The site on this calcium binding protein SSO6904 domain-containing protein, from Sulfodiicoccus acidiphilus, poses a mixed chemical problem. Its largely helical face sets aliphatic side chains and tyrosine rings beside polar groups and arginines, so a binder must cover greasy surface while accommodating charge. Nothing here was tested in an assay: structures and effects on binding are all model predictions.

Target sequence: MMEDPDFKELRKFKGKVDVKGVESILQEVVSEIEMGSSVTNALIYVYSLHYSEVRSYRELFNVITKLMEKFAGKLGADNVANLIRDSLK

Starting nanobody: QVQLVESGGGLVQAGGSLRLSCAASGRTFDLIFVGWFRQAPGKEREIVGAIFWDVPLTYYADSVRGRVTISRDYAQNTVYLQMNSLKPEDTAVYYCAAISRPLGGSLLRLEDFDYWGQGTQVTVSS

Modelled complex:
């Protein structure tokens, strides 16, 4: 994941987003996956609940979506979320 | 207050490809999802797939298993349905539809969609 171009793309958002707000959305996604939703269905549902924030940071959430779809199965959704949060700090 | 206009339908040979377009206009700021549905003669309207309006997050029905791609052109407010390896069974009227409110759960259903286009005919000959 660390060498993935999309993960490297997160650097352009560092210091420019509400990291706590993004982390809150990611934790909701993780919770949905842990309750049995597919990664895609969890993202769809949670993003719909937070539509205003997701659209305000459209480029960021495009990158987050790609990373979750690529790595959540391999690394676990919570681990992907933590790596994303740490990159944005 | 969203208008959806489909285009790109037509006649295509089995095994061929076709790209449908759905141009959105009006209050597109309120959109959350845009999806594609189809209705074959004598059948109920069924979802093909959907894309999140502001993020390229997509859903695909099992019936189209890797043969379709949905994408979004942000500059033109347009959603595309790329269909490959077309079969006679894909013959249907294809509808663009959209949602402007949060979902009640993690599944997309026909009744969740508020706005509908007029449809475009796709005919796949053998």
């Amino acid at each position: 994941m660390m060498e993935d171009p999309d993960f490297k793309e997160l650097r352009k958002f560092k210091g420019k987003v509400d990291v706590k707000g993004v982390e809150s959305i990611l934790q909701e996604v993780v919770s949905e996956i842990e309750m049995g939703s597919s990664v895609t269905n969890a993202l769809i549902y949670v993003y719909s609940l937070h539509y205003s924030e997701v659209r305000s940071y459209r480029e960021l959430f495009n990158v987050i979506t790609k990373l979750m779809e690529k790595f959540a199965g391999k690394l676990g959704a919570d681990n992907v979320a933590n790596l994303i949060r740490d990159s944005l700090k | 207050q969203v208008q959806l206009v489909e285009s790109g339908g037509g006649l295509v040979q089995a095994g061929g490809s076709l790209r449908l377009s759905c141009a959105a206009s009006g209050r597109t700021f309120d959109l959350i999802f845009v999806g594609w549905f189809r209705q074959a003669p004598g059948k109920e309207r069924e979802i093909v797939g959907a894309i999140f309006w502001d993020v390229p997050l997509t859903y695909y029905a099992d019936s189209v298993r890797g043969r379709v791609t949905i994408s979004r052109d942000y500059a033109q407010n347009t959603v595309y349905l790329q269909m490959n390896s077309l079969k006679p069974e894909d013959t249907a009227v294809y509808y663009c539809a959209a949602i402007s409110r949060p979902l009640g759960g993690s599944l997309l259903r026909l009744e969740d969609f508020d706005y509908w286009g007029q449809g475009t005919q796709v005919t796949v000959s053998s």

Numbering runs sequentially along each chain, without an antibody scheme. Each trial makes replacements in the parent, the best nanobody so far. Target residues are labelled as such; all others belong to the binder.

At the start, CDR1 and CDR2 meet target Tyr51 and Arg55, CDR2 extends over target Ile44 and Tyr47, and CDR3 lies along target Asn41, Tyr45 and Ser48.

## Trial 1

Asp54→Thr + Leu103→Ile ranks worse, and the parent stays. Asp54 in CDR2 forms salt bridges with target Arg55 and Arg58 and a hydrogen bond with target Tyr51, while the Leu103 backbone in CDR3 bonds to target Ser48. The variant cannot be placed reliably on the target. Losing the charge may matter, but the two effects cannot be separated here.

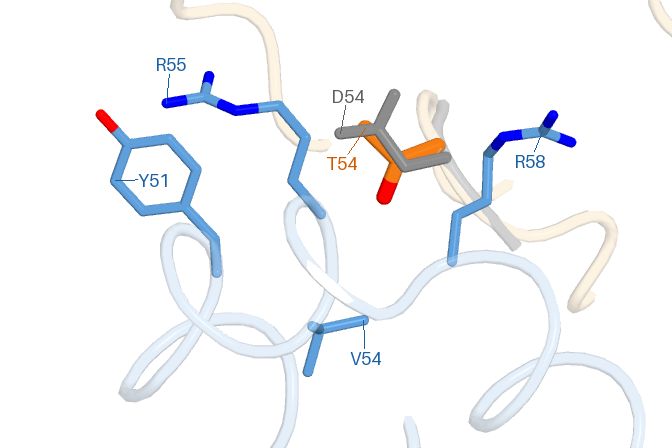
Asp54→Thr near target Tyr51, Arg55 and Arg58, with the old side chain gray, the new one orange and target residues blue. Only one of the repeated predictions is pictured each time, with dashes for its possible hydrogen bonds; the text counts only contacts that most of the models share.

## Trial 2

Asp54→Tyr + Leu107→Pro is predicted to be harmless, without displacing the parent. Tyr54 gives up the salt bridges and hydrogen bond but still lies against both target arginines, so a ring may partly substitute for the charge. In CDR3, Pro107 loses leucine's marginal contact with target Asn41.

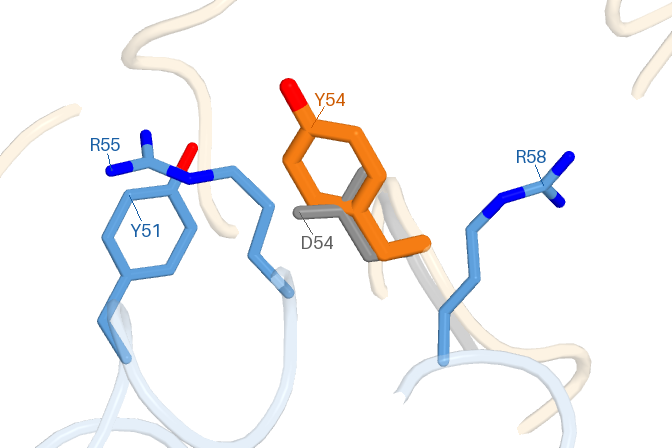
Asp54→Tyr with target Tyr51, Arg55 and Arg58.

## Trial 3

Gly104→Lys + Gly105→Ser is a predicted gain and becomes the parent. Both CDR3 positions only graze target Tyr45, before and after, but neighboring Ser106 gains a backbone hydrogen bond to target Asn41. Replacing two flexible glycines may steady the loop.

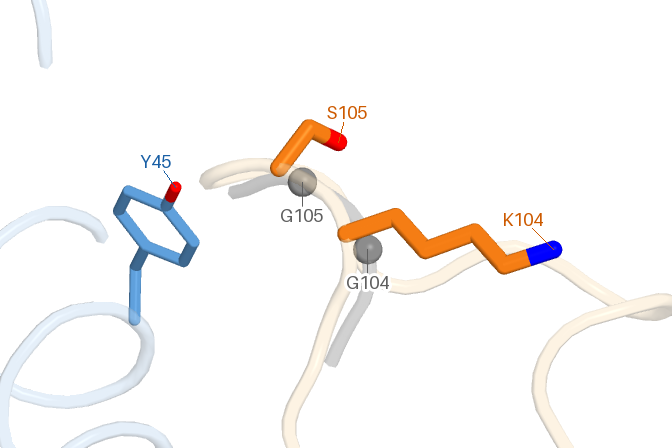
Gly104→Lys + Gly105→Ser beside target Tyr45.

## Trial 4

Leu103→Ile ranks level with the parent, which is kept. Leucine rests on target Ile44, Tyr45 and Ser48; isoleucine keeps the first two contacts and the backbone bond, while Phe33 picks up target Ser48. This tolerance points toward Thr54 as the problem in trial 1, although the parent differed.

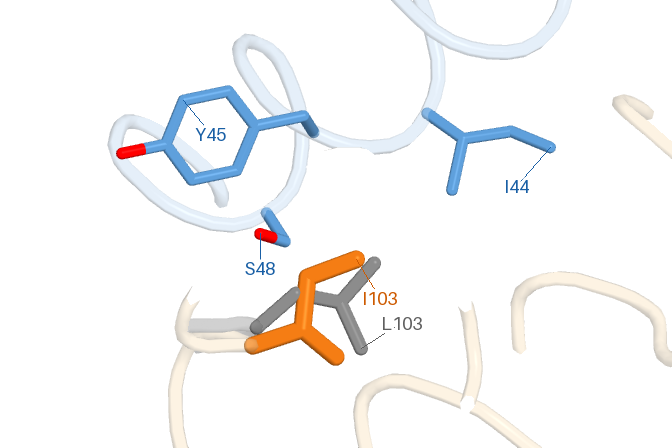
Leu103→Ile with target Ile44, Tyr45 and Ser48.

## Trial 5

Phe29→Ser is neutral by the score and is not adopted. In CDR1, Phe29 lies against target Arg55 and bonds to it through the backbone, whereas serine scarcely reaches it. That contact appears dispensable.

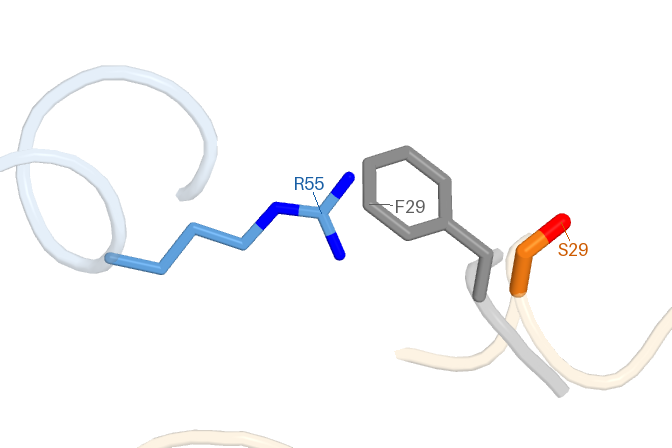
Phe29→Ser beside target Arg55.

## Trial 6

Asp54→Asn + Leu103→Tyr is predicted to destabilize the complex greatly, so the parent stays. Asparagine cannot make aspartate's salt bridge to target Arg55, and tyrosine brings a large ring to leucine's place on target Ile44 and Tyr45. No dependable binding arrangement emerges, and either change could be responsible.

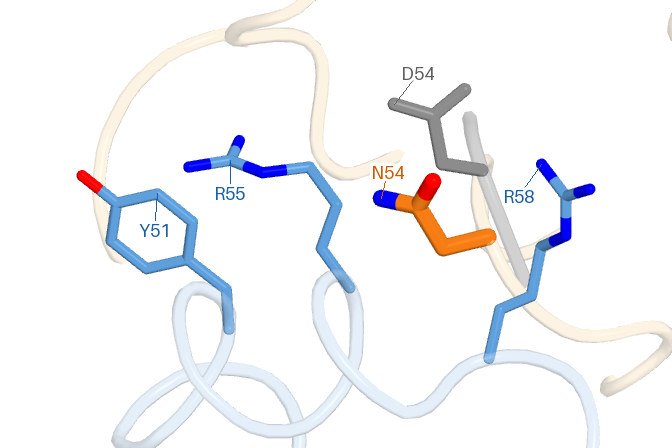
Asp54→Asn with target Tyr51, Arg55 and Arg58.

## Trial 7

Lys104→Asn + Ser105→Thr makes no predicted difference and is set aside. Both positions still just brush target Tyr45. The Ser106 backbone bond to target Asn41 disappears, so neither that bond nor lysine's charge seems necessary for the gain in trial 3. Simply not being glycine may count for more.

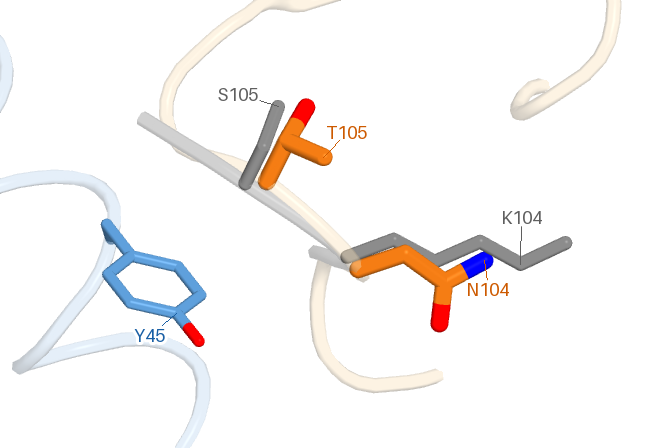
Lys104→Asn + Ser105→Thr beside target Tyr45.

## Trial 8

Val55→Trp + Leu107→His is inferior by the score and is dropped. Valine makes little contact, while tryptophan spreads across target Val54, Arg58, Phe61 and Asn62; position 107 stays peripheral. However, Phe29 lets go of target Arg55, and Pro56 of target Asn62. The bulky ring may gain its contacts by displacing its surroundings.

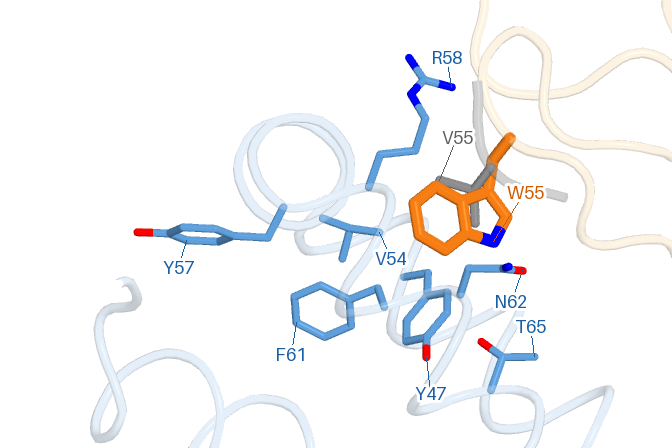
Val55→Trp among target Val54, Arg58, Phe61 and Asn62.

## Trial 9

Leu103→Ala + Ser106→Trp is a large predicted loss, leaving the parent in place. Ala103 keeps the backbone bond to target Ser48 but loses all of leucine's packing. Trp106 rests only on target Ser37, forfeiting serine's hydrogen bonds and its contacts with target Asn41 and Tyr45. Together they probably loosen CDR3's hold on the helix.

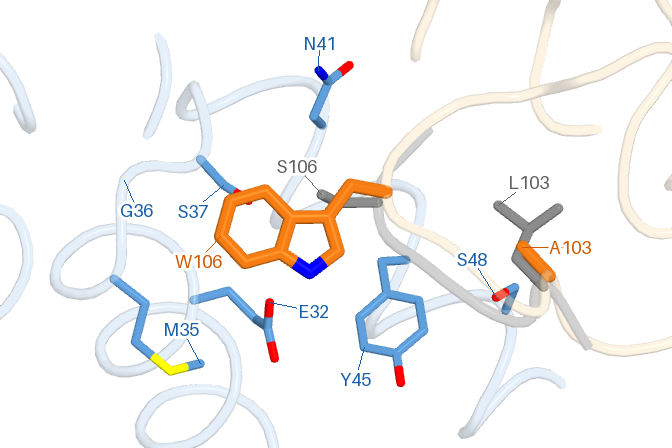
Leu103→Ala + Ser106→Trp near target Ser37, Asn41, Tyr45 and Ser48.

## Trial 10

Pro56→Arg + Ser106→Pro is superior by the score and becomes the parent. Arg56 in CDR2 keeps proline's contact with target Asn62 and adds a backbone hydrogen bond to it. Pro106 loses serine's hydrogen bonds but still sits on target Asn41 and Tyr45. Elsewhere, Asp54 gains a bond to target Tyr51 and Leu57 meets target Thr65. Freeing one backbone while stiffening another may improve the fit, though neither replacement is tested alone.

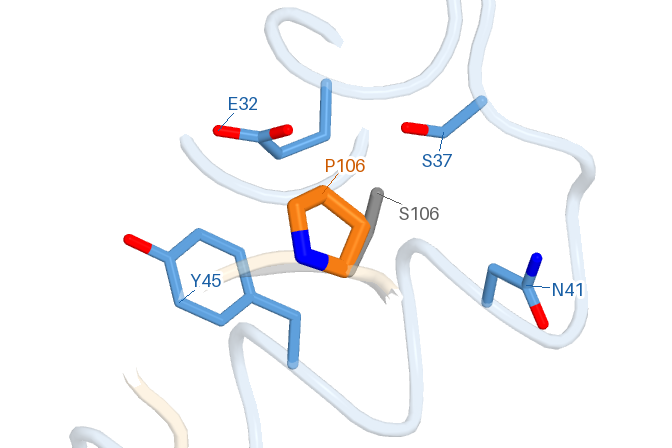
Ser106→Pro with target Ser37, Asn41 and Tyr45.

## Trial 11

Phe29→Arg is predicted to be harmless but is not carried forward. The backbone bond to target Arg55 survives, while ring packing gives way to a nearby like charge. Solvent exposure may soften the repulsion.

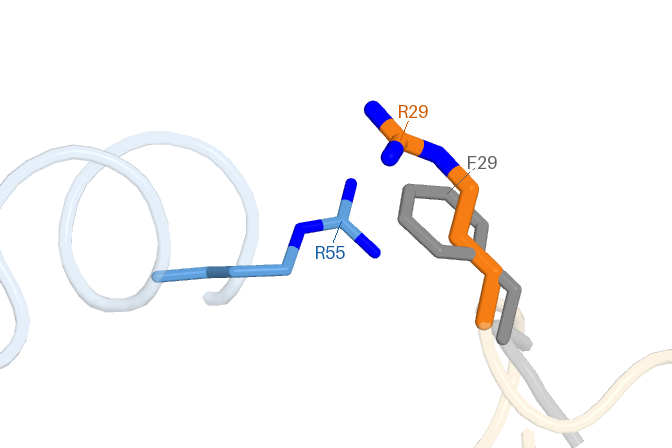
Phe29→Arg beside target Arg55.

## Trial 12

Phe29→Asp + Leu31→Trp ranks about the same, and the parent remains. Asp29 keeps the backbone bond to target Arg55 without forming a salt bridge, and Trp31, like leucine, only skims target Tyr51. Position 29 appears indifferent to either charge.

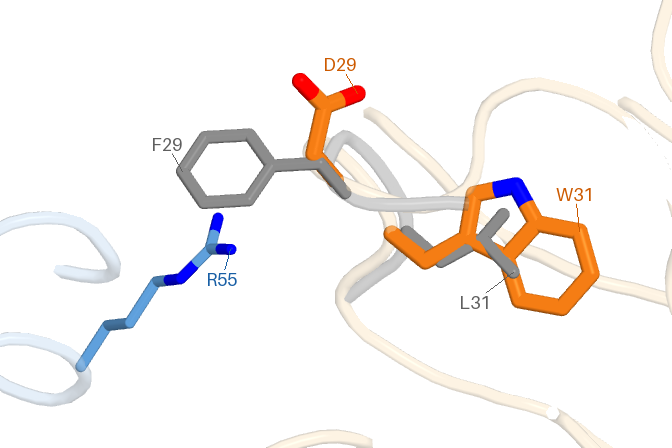
Phe29→Asp + Leu31→Trp near target Arg55.

## Trial 13

Leu103→Phe is predicted to be harmful and is discarded. The ring retains contact with target Ile44 and Ser48 but loses target Tyr45 and the backbone hydrogen bond, and Leu108 comes away from target Ile44. As this replacement stands alone, it suggests that the spot suits a branched aliphatic chain better than a ring.

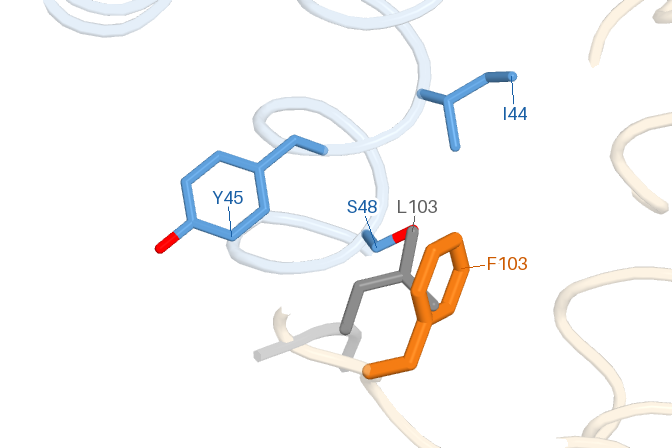
Leu103→Phe with target Ile44, Tyr45 and Ser48.

## Trial 14

Val55→Leu + Pro106→Tyr ranks worse, so the parent holds. Leu55 adds target Tyr51, Val54 and Arg58 to valine's contact with target Tyr47, and Tyr106 touches the same residues as proline. Meanwhile, Asp54 loses a hydrogen bond to target Tyr51, and Leu103 and Leu108 leave target Ile44. Extra bulk at either position may disturb these neighbors.

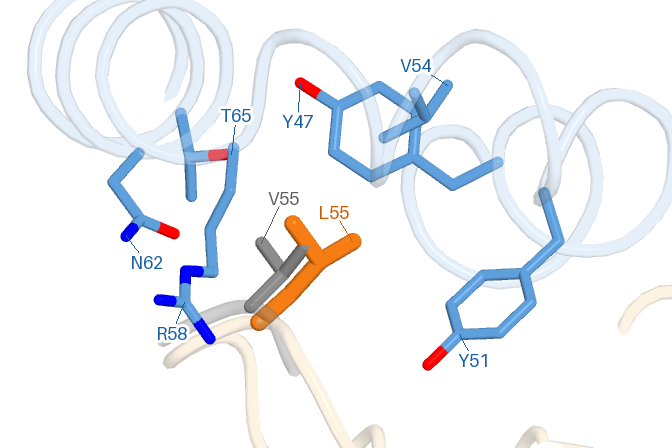
Val55→Leu among target Tyr47, Tyr51, Val54 and Arg58.

## Trial 15

Phe52→Ala is a large predicted gain and becomes the parent. The CDR2 phenylalanine lies on target Ile44, Tyr47 and Tyr51, whereas alanine hardly reaches even the last. In exchange, Trp53 gains a backbone hydrogen bond to target Tyr51, and Val55 settles against target Val54 and Arg58. Despite its own contacts, the ring probably kept the rest of the loop from seating.

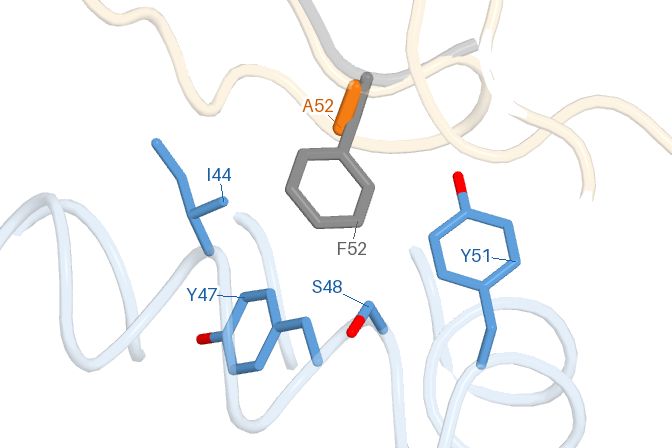
Phe52→Ala with target Ile44, Tyr47, Ser48 and Tyr51.

## Trial 16

Leu57→Ile + Thr58→Arg is inferior by the score and is not kept. In CDR2, Ile57 retains target Leu43, Ile44 and Thr65 but trades target Tyr47 for Thr40, while position 58 remains marginal. Val55 loses its newly gained contacts, which suggests that the loop shifts, perhaps because isoleucine branches closer to the backbone.

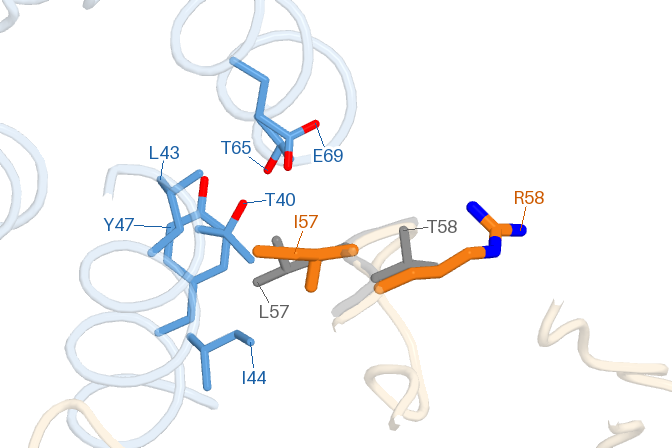
Leu57→Ile + Thr58→Arg near target Thr40, Leu43, Ile44, Tyr47 and Thr65.

## Trial 17

Asp54→Phe + Leu103→Tyr ranks far worse, and the parent stays. Phe54 lies on target Tyr47, Tyr51, Val54 and Arg55, but aspartate's hydrogen bonds and both salt bridges are gone. Tyr103 has no lasting contact, and Leu31 and Trp53 lose backbone bonds to the target. Given trials 2 and 13, the ring at 103 may bear much of the cost.

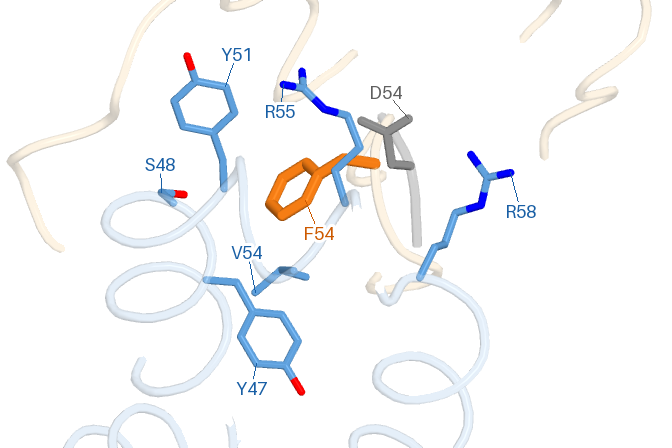
Asp54→Phe among target Tyr47, Tyr51, Val54, Arg55 and Arg58.

## The final design

The best design overall comes from trial 15 and carries Phe52→Ala + Pro56→Arg + Gly104→Lys + Gly105→Ser + Ser106→Pro. It ranks far better than the start, with a confidently predicted interface.

Final nanobody: QVQLVESGGGLVQAGGSLRLSCAASGRTFDLIFVGWFRQAPGKEREIVGAIAWDVRLTYYADSVRGRVTISRDYAQNTVYLQMNSLKPEDTAVYYCAAISRPLKSPLLRLEDFDYWGQGTQVTVSS

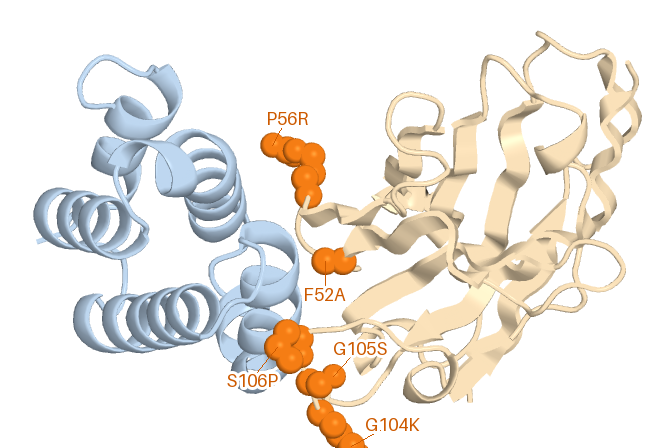
The final complex, with the target pale blue, the binder pale orange and side chains that differ from the start as orange spheres.

## What this target wants

The predictions favor a closely seated CDR2. Alanine at 52 appears to leave room for this, with Asp54 bonding to target Tyr51 and pairing with target Arg55 and Arg58. Tyrosine at 54 is tolerated in one pairing, so the charge is not strictly required. A compact Val55 and Leu57, which covers target Leu43, Ile44, Tyr47 and Thr65, complete the packing. Arg56 bonds to target Asn62 through its backbone, so there is no evidence that its charge helps.

In CDR3, the predictions favor leucine or isoleucine at 103 against target Ile44 and Tyr45, with a backbone bond to target Ser48. Polar residues in place of glycines at 104 and 105 do well, as does Pro106 alongside Arg56. Position 29 in CDR1 accepts widely different side chains.

The predictions disfavor aromatic rings at 103 and phenylalanine at 52. Larger residues at 55 and large rings at 106 also look risky, although they appear only in pairs. On this surface, a side chain's extra contacts seem worth little if they cost its neighbors theirs.